The target is a NIPSNAP domain-containing protein, and the sequence used may cover just one domain of it. Its site was a mostly helical surface, where alanines and leucines lay among charged and amide side chains.

Target sequence: MITCHLKYVIDPYQLPAFEAYGKLWIDLVNRMGGVHHGYFLPSEGANNIAYALFSFESLAAYEQYRTASQTDPECIAAFALAEQQRFILSYERSFLRPMLG

Starting nanobody (VHH), numbered sequentially along the chain: QVQLQESGGGLVQAGGSLRLSCTTSGFTSSILELSWFRQAPGEEREFVGAILTDDDLTYYADSVKGRFTISRDNAKNTFYLQMNSLKTEDTAVYYCAAYKDPYSSYYRGRSSFYWGQGTQVTVSS

Predicted structure:
Amino acid sequence: MITCHLKYVIDPYQLPAFEAYGKLWIDLVNRMGGVHHGYFLPSEGANNIAYALFSFESLAAYEQYRTASQTDPECIAAFALAEQQRFILSYERSFLRPMLG
Amino acid sequence: QVQLQESGGGLVQAGGSLRLSCTTSGFTSSILELSWFRQAPGEEREFVGAILTDDDLTYYADSVKGRFTISRDNAKNTFYLQMNSLKTEDTAVYYCAAYKDPYSSYYRGRSSFYWGQGTQVTVSS
Repeated sequence: MITCHLKYVIDPYQLPAFEAYGKLWIDLVNRMGGVHHGYFLPSEGANNIAYALFSFESLAAYEQYRTASQTDPECIAAFALAEQQRFILSYERSFLRPMLG
Repeated sequence: QVQLQESGGGLVQAGGSLRLSCTTSGFTSSILELSWFRQAPGEEREFVGAILTDDDLTYYADSVKGRFTISRDNAKNTFYLQMNSLKTEDTAVYYCAAYKDPYSSYYRGRSSFYWGQGTQVTVSS
């Protein structure tokens, strides 16, 4: 099991669009062989930092998911939302060993 | 759960205009996004554009940006694709789709895209 950790720097004036994006990806990751642990949105502190966590059985499984997402029409629509609205200013992706309990 | 029906397809000359309609029915209260896709013979289904239901924010594929416009009429449970300056490469079966937000509708429906059956658009030169 490997967990993808995403740290997003987002446009704080576009939180509703980022939320829509996150909701799409929770469903898409779960449909495409992953387990999505959710998005974590700004609350107290910085108003423009968000996180997402999701897991796959292996990095190979993650790579298969990334490749399939490039041609999946629902994933393409989600990518288009982010590209046109530009609510993600930057991101950092890390792969971690989960210890969930 | 959510049912979608497209209408308004047909034959149109290049440079012309056409408006497609998609009527939604069933359990529509948690629809997050309404969208249009198209598929030409032998090709994969291509994203055309979408509208978010919370704030009516729209976004489009580069190939149609500036020519196509999505709008909705909530009183009629209908959203539209206005297609202007049509080109022969716009010839395809056009599908409408709805994405339900599973977290705002409790656990009553499956979250996913719901698809219409499609309407043919043919642009002749």

Every structure and binding outcome described here was computed, and none was measured.

In the starting model, the binder's CDR1 and CDR3 met the target helix around Lys23 and Leu24. CDR2, several framework residues and the end of CDR3 lay along the target stretch from Pro73 to Gln85. This design was the first lead.

Step 1 made Tyr59Asp in CDR2, and against the current lead the variant lost on predicted affinity. The tyrosine had rested against target Ala80, Leu81 and Gln84, and with aspartate no reliable complex emerged. A short, charged side chain was probably a poor cover for this largely nonpolar patch.

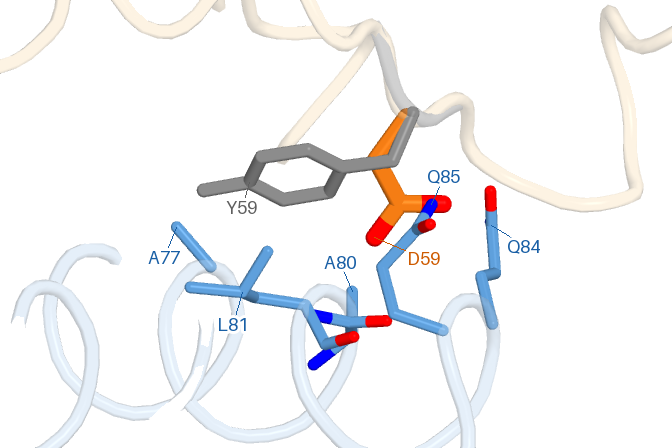
Tyr59Asp is overlaid on the earlier pose near target Ala80, Leu81 and Gln84, with the old side chain gray, the new one orange and target residues blue. Dashes in these pictures mark polar contacts in a single prediction; the description keeps to bonds found in a majority of the models.

Step 2 paired Ser112Lys with Phe113Val in CDR3, and calculations indicated that they disfavored complex formation. Binder Ser112 had grazed target Asp27, while Phe113 had leaned on target Leu24 and Glu74. The variant could not be placed with confidence. Lost ring packing or a crowded lysine could each have been responsible.

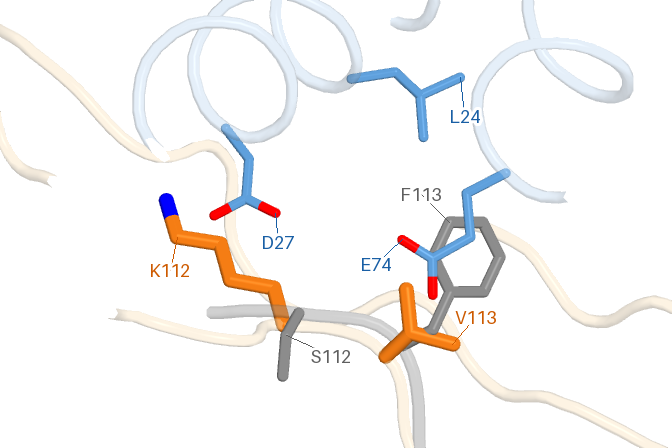
Ser112Lys and Phe113Val are overlaid on the earlier pose near target Leu24, Asp27 and Glu74.

Under step 3's CDR3 replacements, Asp101Ser, Pro102Ser and Arg110Lys, predicted binding was worse. Of the original residues, only Asp101 had held the target steadily, through packing and a salt bridge with Lys23. Removing that charge pair was the likeliest cause, though the variant gave no dependable structure to check.

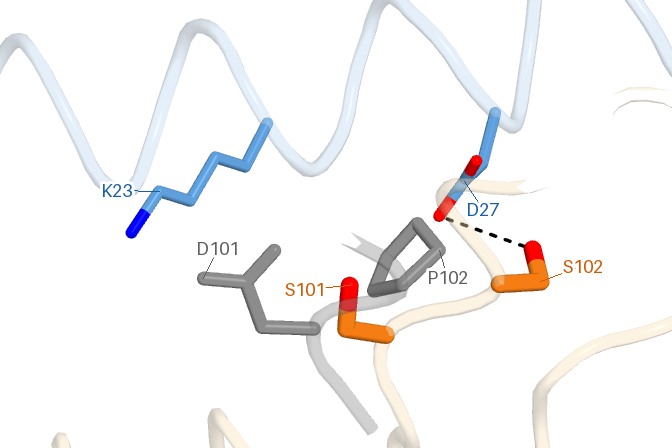
Asp101Ser and Pro102Ser are shown with target Lys23 and Asp27.

In step 4, the predicted affinity conferred by Phe113Asn far exceeded that of the current lead. The ring's packing against target Leu24 and Glu74 gave way to a hydrogen bond with Glu74, suggesting that a small amide suited this carboxylate. Binder Phe37 also settled against Glu74, and binder Tyr99 gained a hydrogen bond to target Asp27. The replacement was kept.

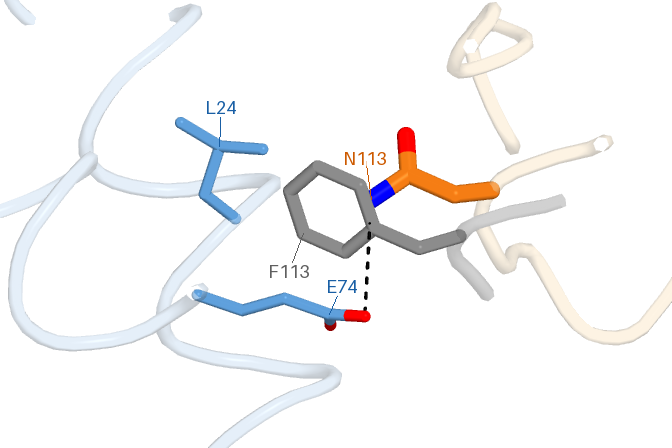
Phe113Asn is shown with target Leu24 and Glu74.

Swapped into the current lead in step 5, Asp54Val in CDR2 and Ser112Pro in CDR3 severely impaired modelled binding. Binder Asp54 had only brushed target Pro16, and Ser112 had no stable partner in this lead. No convincing complex formed. Lost contacts explained little, although proline may have restricted the loop's shape.

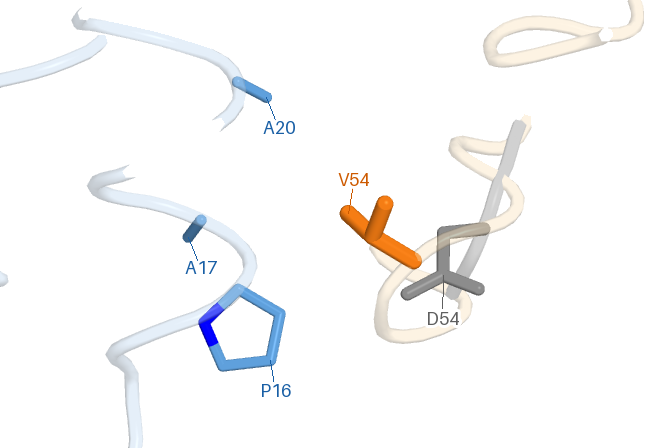
Asp54Val is shown with target Pro16, Ala17 and Ala20.

Edited by Asp54Val and Pro102Ser in step 6, the binder was expected to bind more strongly. Val54 packed against target Pro16, a plausible nonpolar match, and binder Leu52 reached target Leu81. In CDR3, Ser102 gave up the contact that proline had by then made with target Lys23. Neither replacement was tested alone, and both were carried forward.

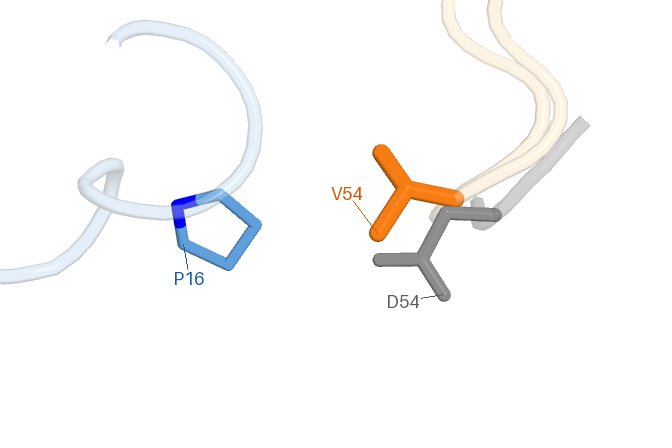
Asp54Val is shown beside target Pro16.

Step 7 combined Glu33Ile in CDR1, Asp55Asn in CDR2 and Asn113Phe, and the variant roughly tied with the current lead on predicted affinity. Ile33 packed against target Leu24, which glutamate had only skimmed, while residue 55 stayed unengaged. Phe113 traded the hydrogen bond to target Glu74 for packing on Leu24 and Glu74. Elsewhere, binder Phe47 and Tyr99 gained contacts as Phe37, Leu52 and Val54 lost some. These shifts may have cancelled, and the lead stayed unchanged.

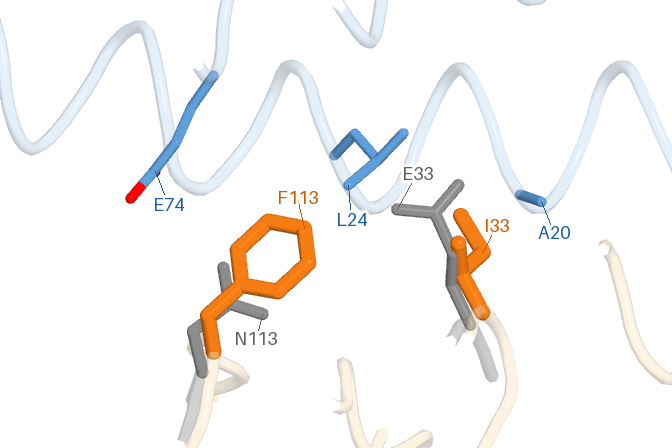
Glu33Ile and Asn113Phe are shown with target Ala20, Leu24 and Glu74.

For step 8, calculations indicated that Arg110Lys with Asn113Phe strongly disfavored complex formation. Binder Arg110 had lightly touched target Asp27 and Asn30, and Asn113 had bonded to target Glu74. The variant found no reliable placement. Losing that bond was a plausible cause, this time without the accompanying changes that may have compensated in step 7.

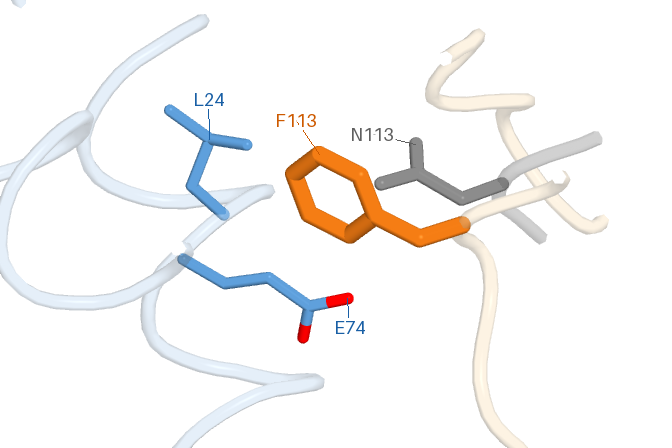
Asn113Phe is shown with target Leu24 and Glu74.

Under Asp101Pro and Asn113Tyr in step 9, computed binding was far worse. The pair removed both the carboxylate that met target Lys23 and the amide that met target Glu74, and no trustworthy complex remained. Proline's rigidity and tyrosine's bulk may have added to the cost.

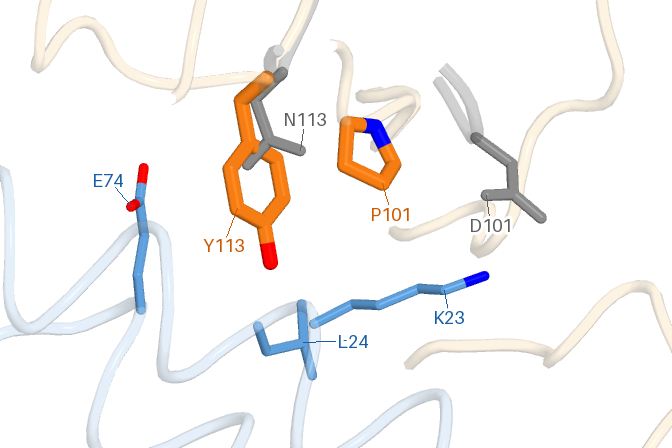
Asp101Pro and Asn113Tyr are shown with target Lys23, Leu24 and Glu74.

In step 10, the predicted affinity with Arg110Asn about equalled that of the current lead. The arginine's glancing contacts with target Asp27 and Asn30 disappeared, and binder Trp115 came to rest on target Glu74. A positive charge at 110 therefore seemed dispensable, but the replacement was not adopted.

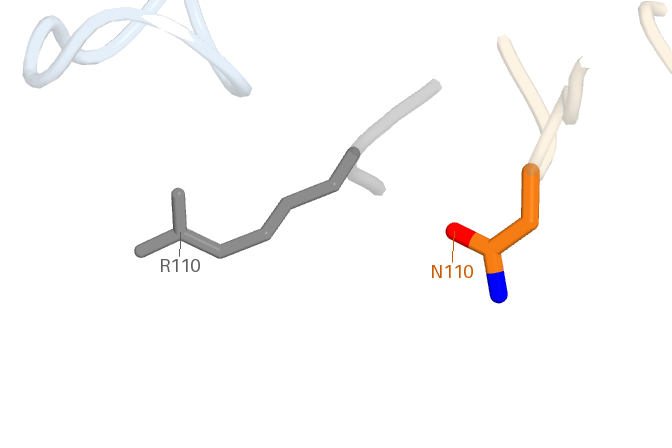
Arg110Asn is shown with the old binder laid onto the new pose and no target residue near enough to draw.

Introduced alone in step 11, Ser112Pro sharply impaired predicted binding. The serine had made only marginal contact with target Asp27, yet the variant could not be confidently positioned. Proline constrains the backbone and removes its amide hydrogen, which this version of the binder apparently could not accommodate.

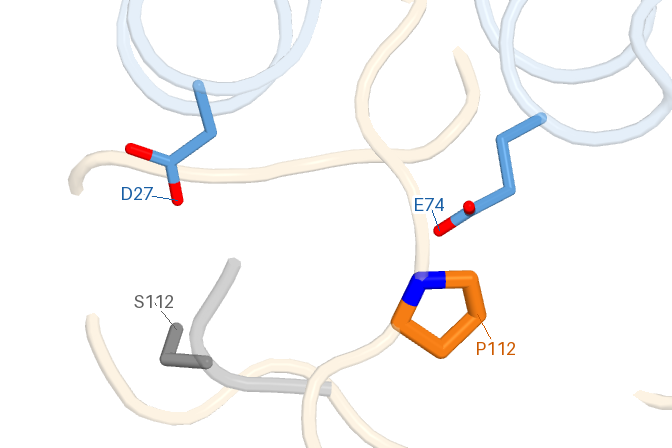
Ser112Pro is overlaid on the earlier pose near target Asp27 and Glu74.

With Asp101Ser and Tyr103His in CDR3, the binder of step 12 was expected to bind less strongly. The salt bridge to target Lys23 and the tyrosine's packing on target Ile26 were both lost, and the new side chains merely brushed Lys23. A new hydrogen bond from binder Ser111 to target Asp27 evidently did not make up the difference.

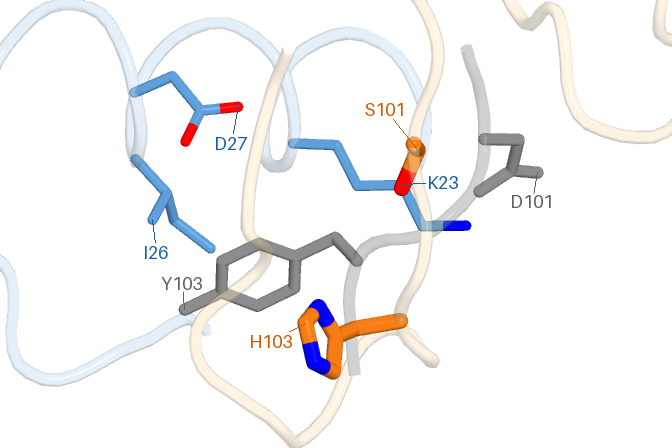
Asp101Ser and Tyr103His are shown with target Lys23, Ile26 and Asp27.

Step 13 joined Asp55Asn and Leu57Gly in CDR2 with Arg110Lys, and the variant beat the current lead on predicted affinity. Asn55 edged up to target Ala17 and Gln85, while Gly57 kept just a trace of leucine's contact with Gln85. Lys110 grazed target Asp27, and binder Leu52 left target Ala20. These contacts did not explain the gain, though a less charged, more flexible CDR2 might have seated more easily. All three replacements were kept.

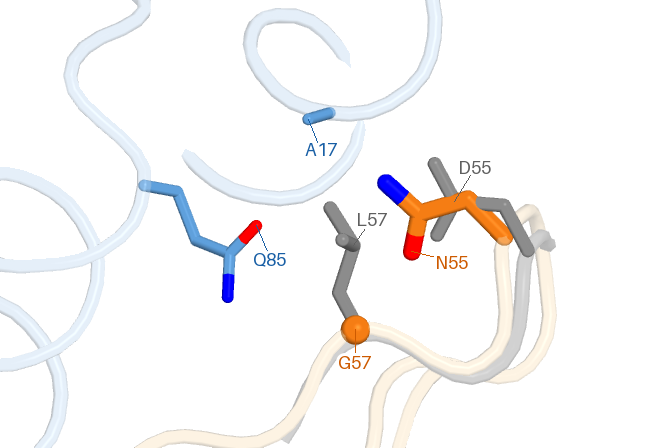
Asp55Asn and Leu57Gly are shown with target Ala17 and Gln85.

Step 14 made Leu52His in CDR2 with Ser104Gly and Gly109Thr in CDR3, which together were calculated to disfavor the complex heavily. Binder Leu52 had nestled against target Ala17 and Leu81, whereas the other two had no lasting contacts. No credible arrangement emerged. A polar histidine probably suited that nonpolar patch badly, though altered CDR3 flexibility could also have mattered.

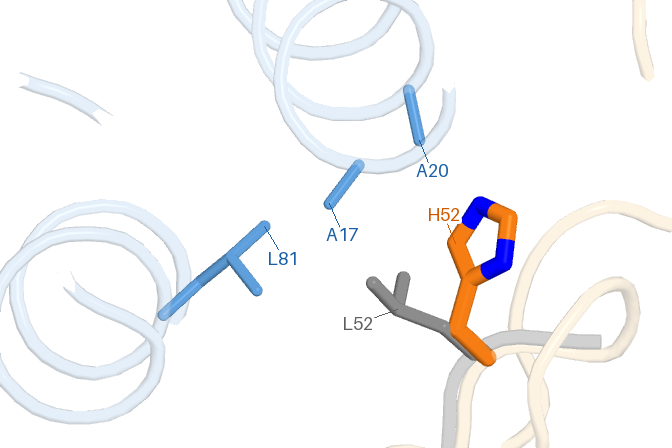
Leu52His is overlaid on the earlier pose near target Ala17, Ala20 and Leu81.

Under Tyr107Ser and Arg108Tyr in step 15, predicted binding was essentially unaffected. Binder Tyr107 had only skimmed target Ile26, and neither Arg108 nor the new residues engaged the target steadily. These CDR3 side chains seemed to contribute little in the current lead, which was retained.

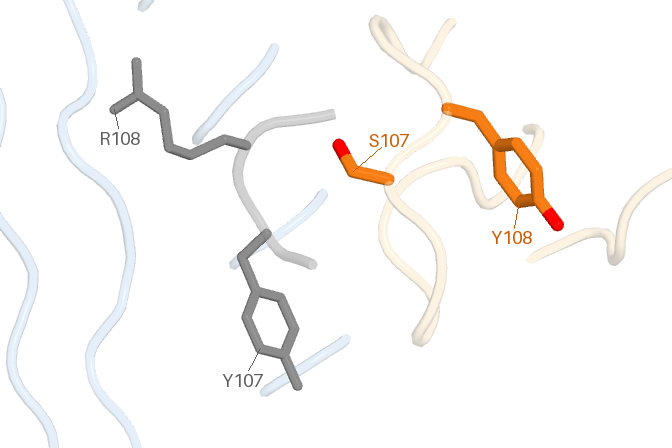
Tyr107Ser and Arg108Tyr are shown with the old binder laid onto the new pose and no target residue within drawing range.

In step 16, the modelled affinity conferred by Glu33Ile with Ser112Pro exceeded that of the current lead. Pro112 packed against target Asp27 and Leu28, where serine had only grazed Asp27. Ile33 lightly touched target Leu24, as glutamate had, and also Leu81. Binder Phe47 gained packing on target Ala80, and binder Tyr99 added packing on target Lys23 and a hydrogen bond to the Leu24 backbone. Meanwhile, binder Leu32 withdrew from Lys23 and Leu24, and binder Tyr59 from target Ala77.

Both replacements were kept. Proline had fared badly in steps 5 and 11, with Glu33 present, so removing that charge near target Leu24 may have let the loop settle differently. The replacements inherited from step 13 could also have contributed.

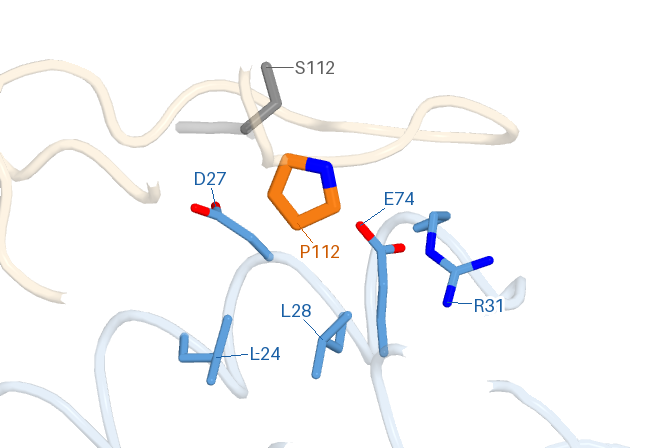
Ser112Pro is shown with target Leu24, Asp27, Leu28, Arg31 and Glu74.

This was the best design overall, with predicted binding far better than at the start. It carried Glu33Ile, Asp54Val, Asp55Asn, Leu57Gly, Pro102Ser, Arg110Lys, Ser112Pro and Phe113Asn.

Final sequence: QVQLQESGGGLVQAGGSLRLSCTTSGFTSSILILSWFRQAPGEEREFVGAILTVNDGTYYADSVKGRFTISRDNAKNTFYLQMNSLKTEDTAVYYCAAYKDSYSSYYRGKSPNYWGQGTQVTVSS

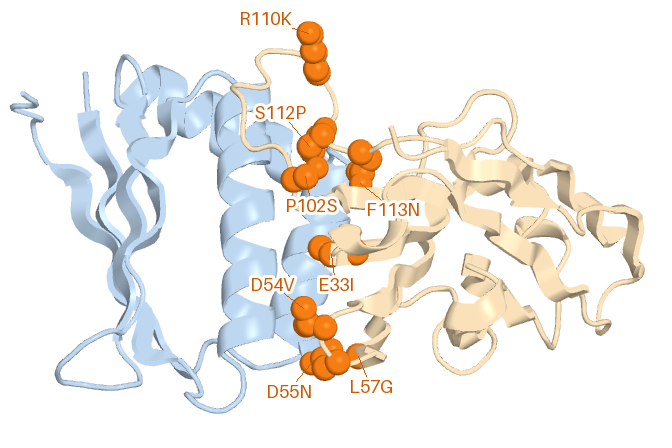
The whole final complex is shown with the target pale blue, the binder pale orange and side chains that differ from the start as orange spheres.

The predictions favored nonpolar cover for the target's alanines, leucines and prolines. Binder Leu52 and Tyr59 met the region around target Leu81, Val54 met target Pro16, and framework Phe37 and Phe47 lay along target Pro73 to Ala80. They also favored matched polar partners: an acid at binder 101 for target Lys23, and a small amide at binder 113 for target Glu74. Binder Tyr99, never varied, bonded to target Asp27 and the nearby backbone. In the final model, the binder's backbone also bonded to target Arg31, Gln84 and Gln85.

The models argued against aspartate at binder 59 and, from combined replacements only, against histidine at 52 or losing the acid at 101. Returning to an aromatic ring at 113 was tolerated only alongside Ile33 and Asn55. Binder positions 107, 108 and 110 accepted the changes of steps 10 and 15, although Tyr107 later packed on target Asp27 and Arg31. Proline at 112 was favored only with Ile33 and the step 13 replacements present, so the predictions supported keeping that set together.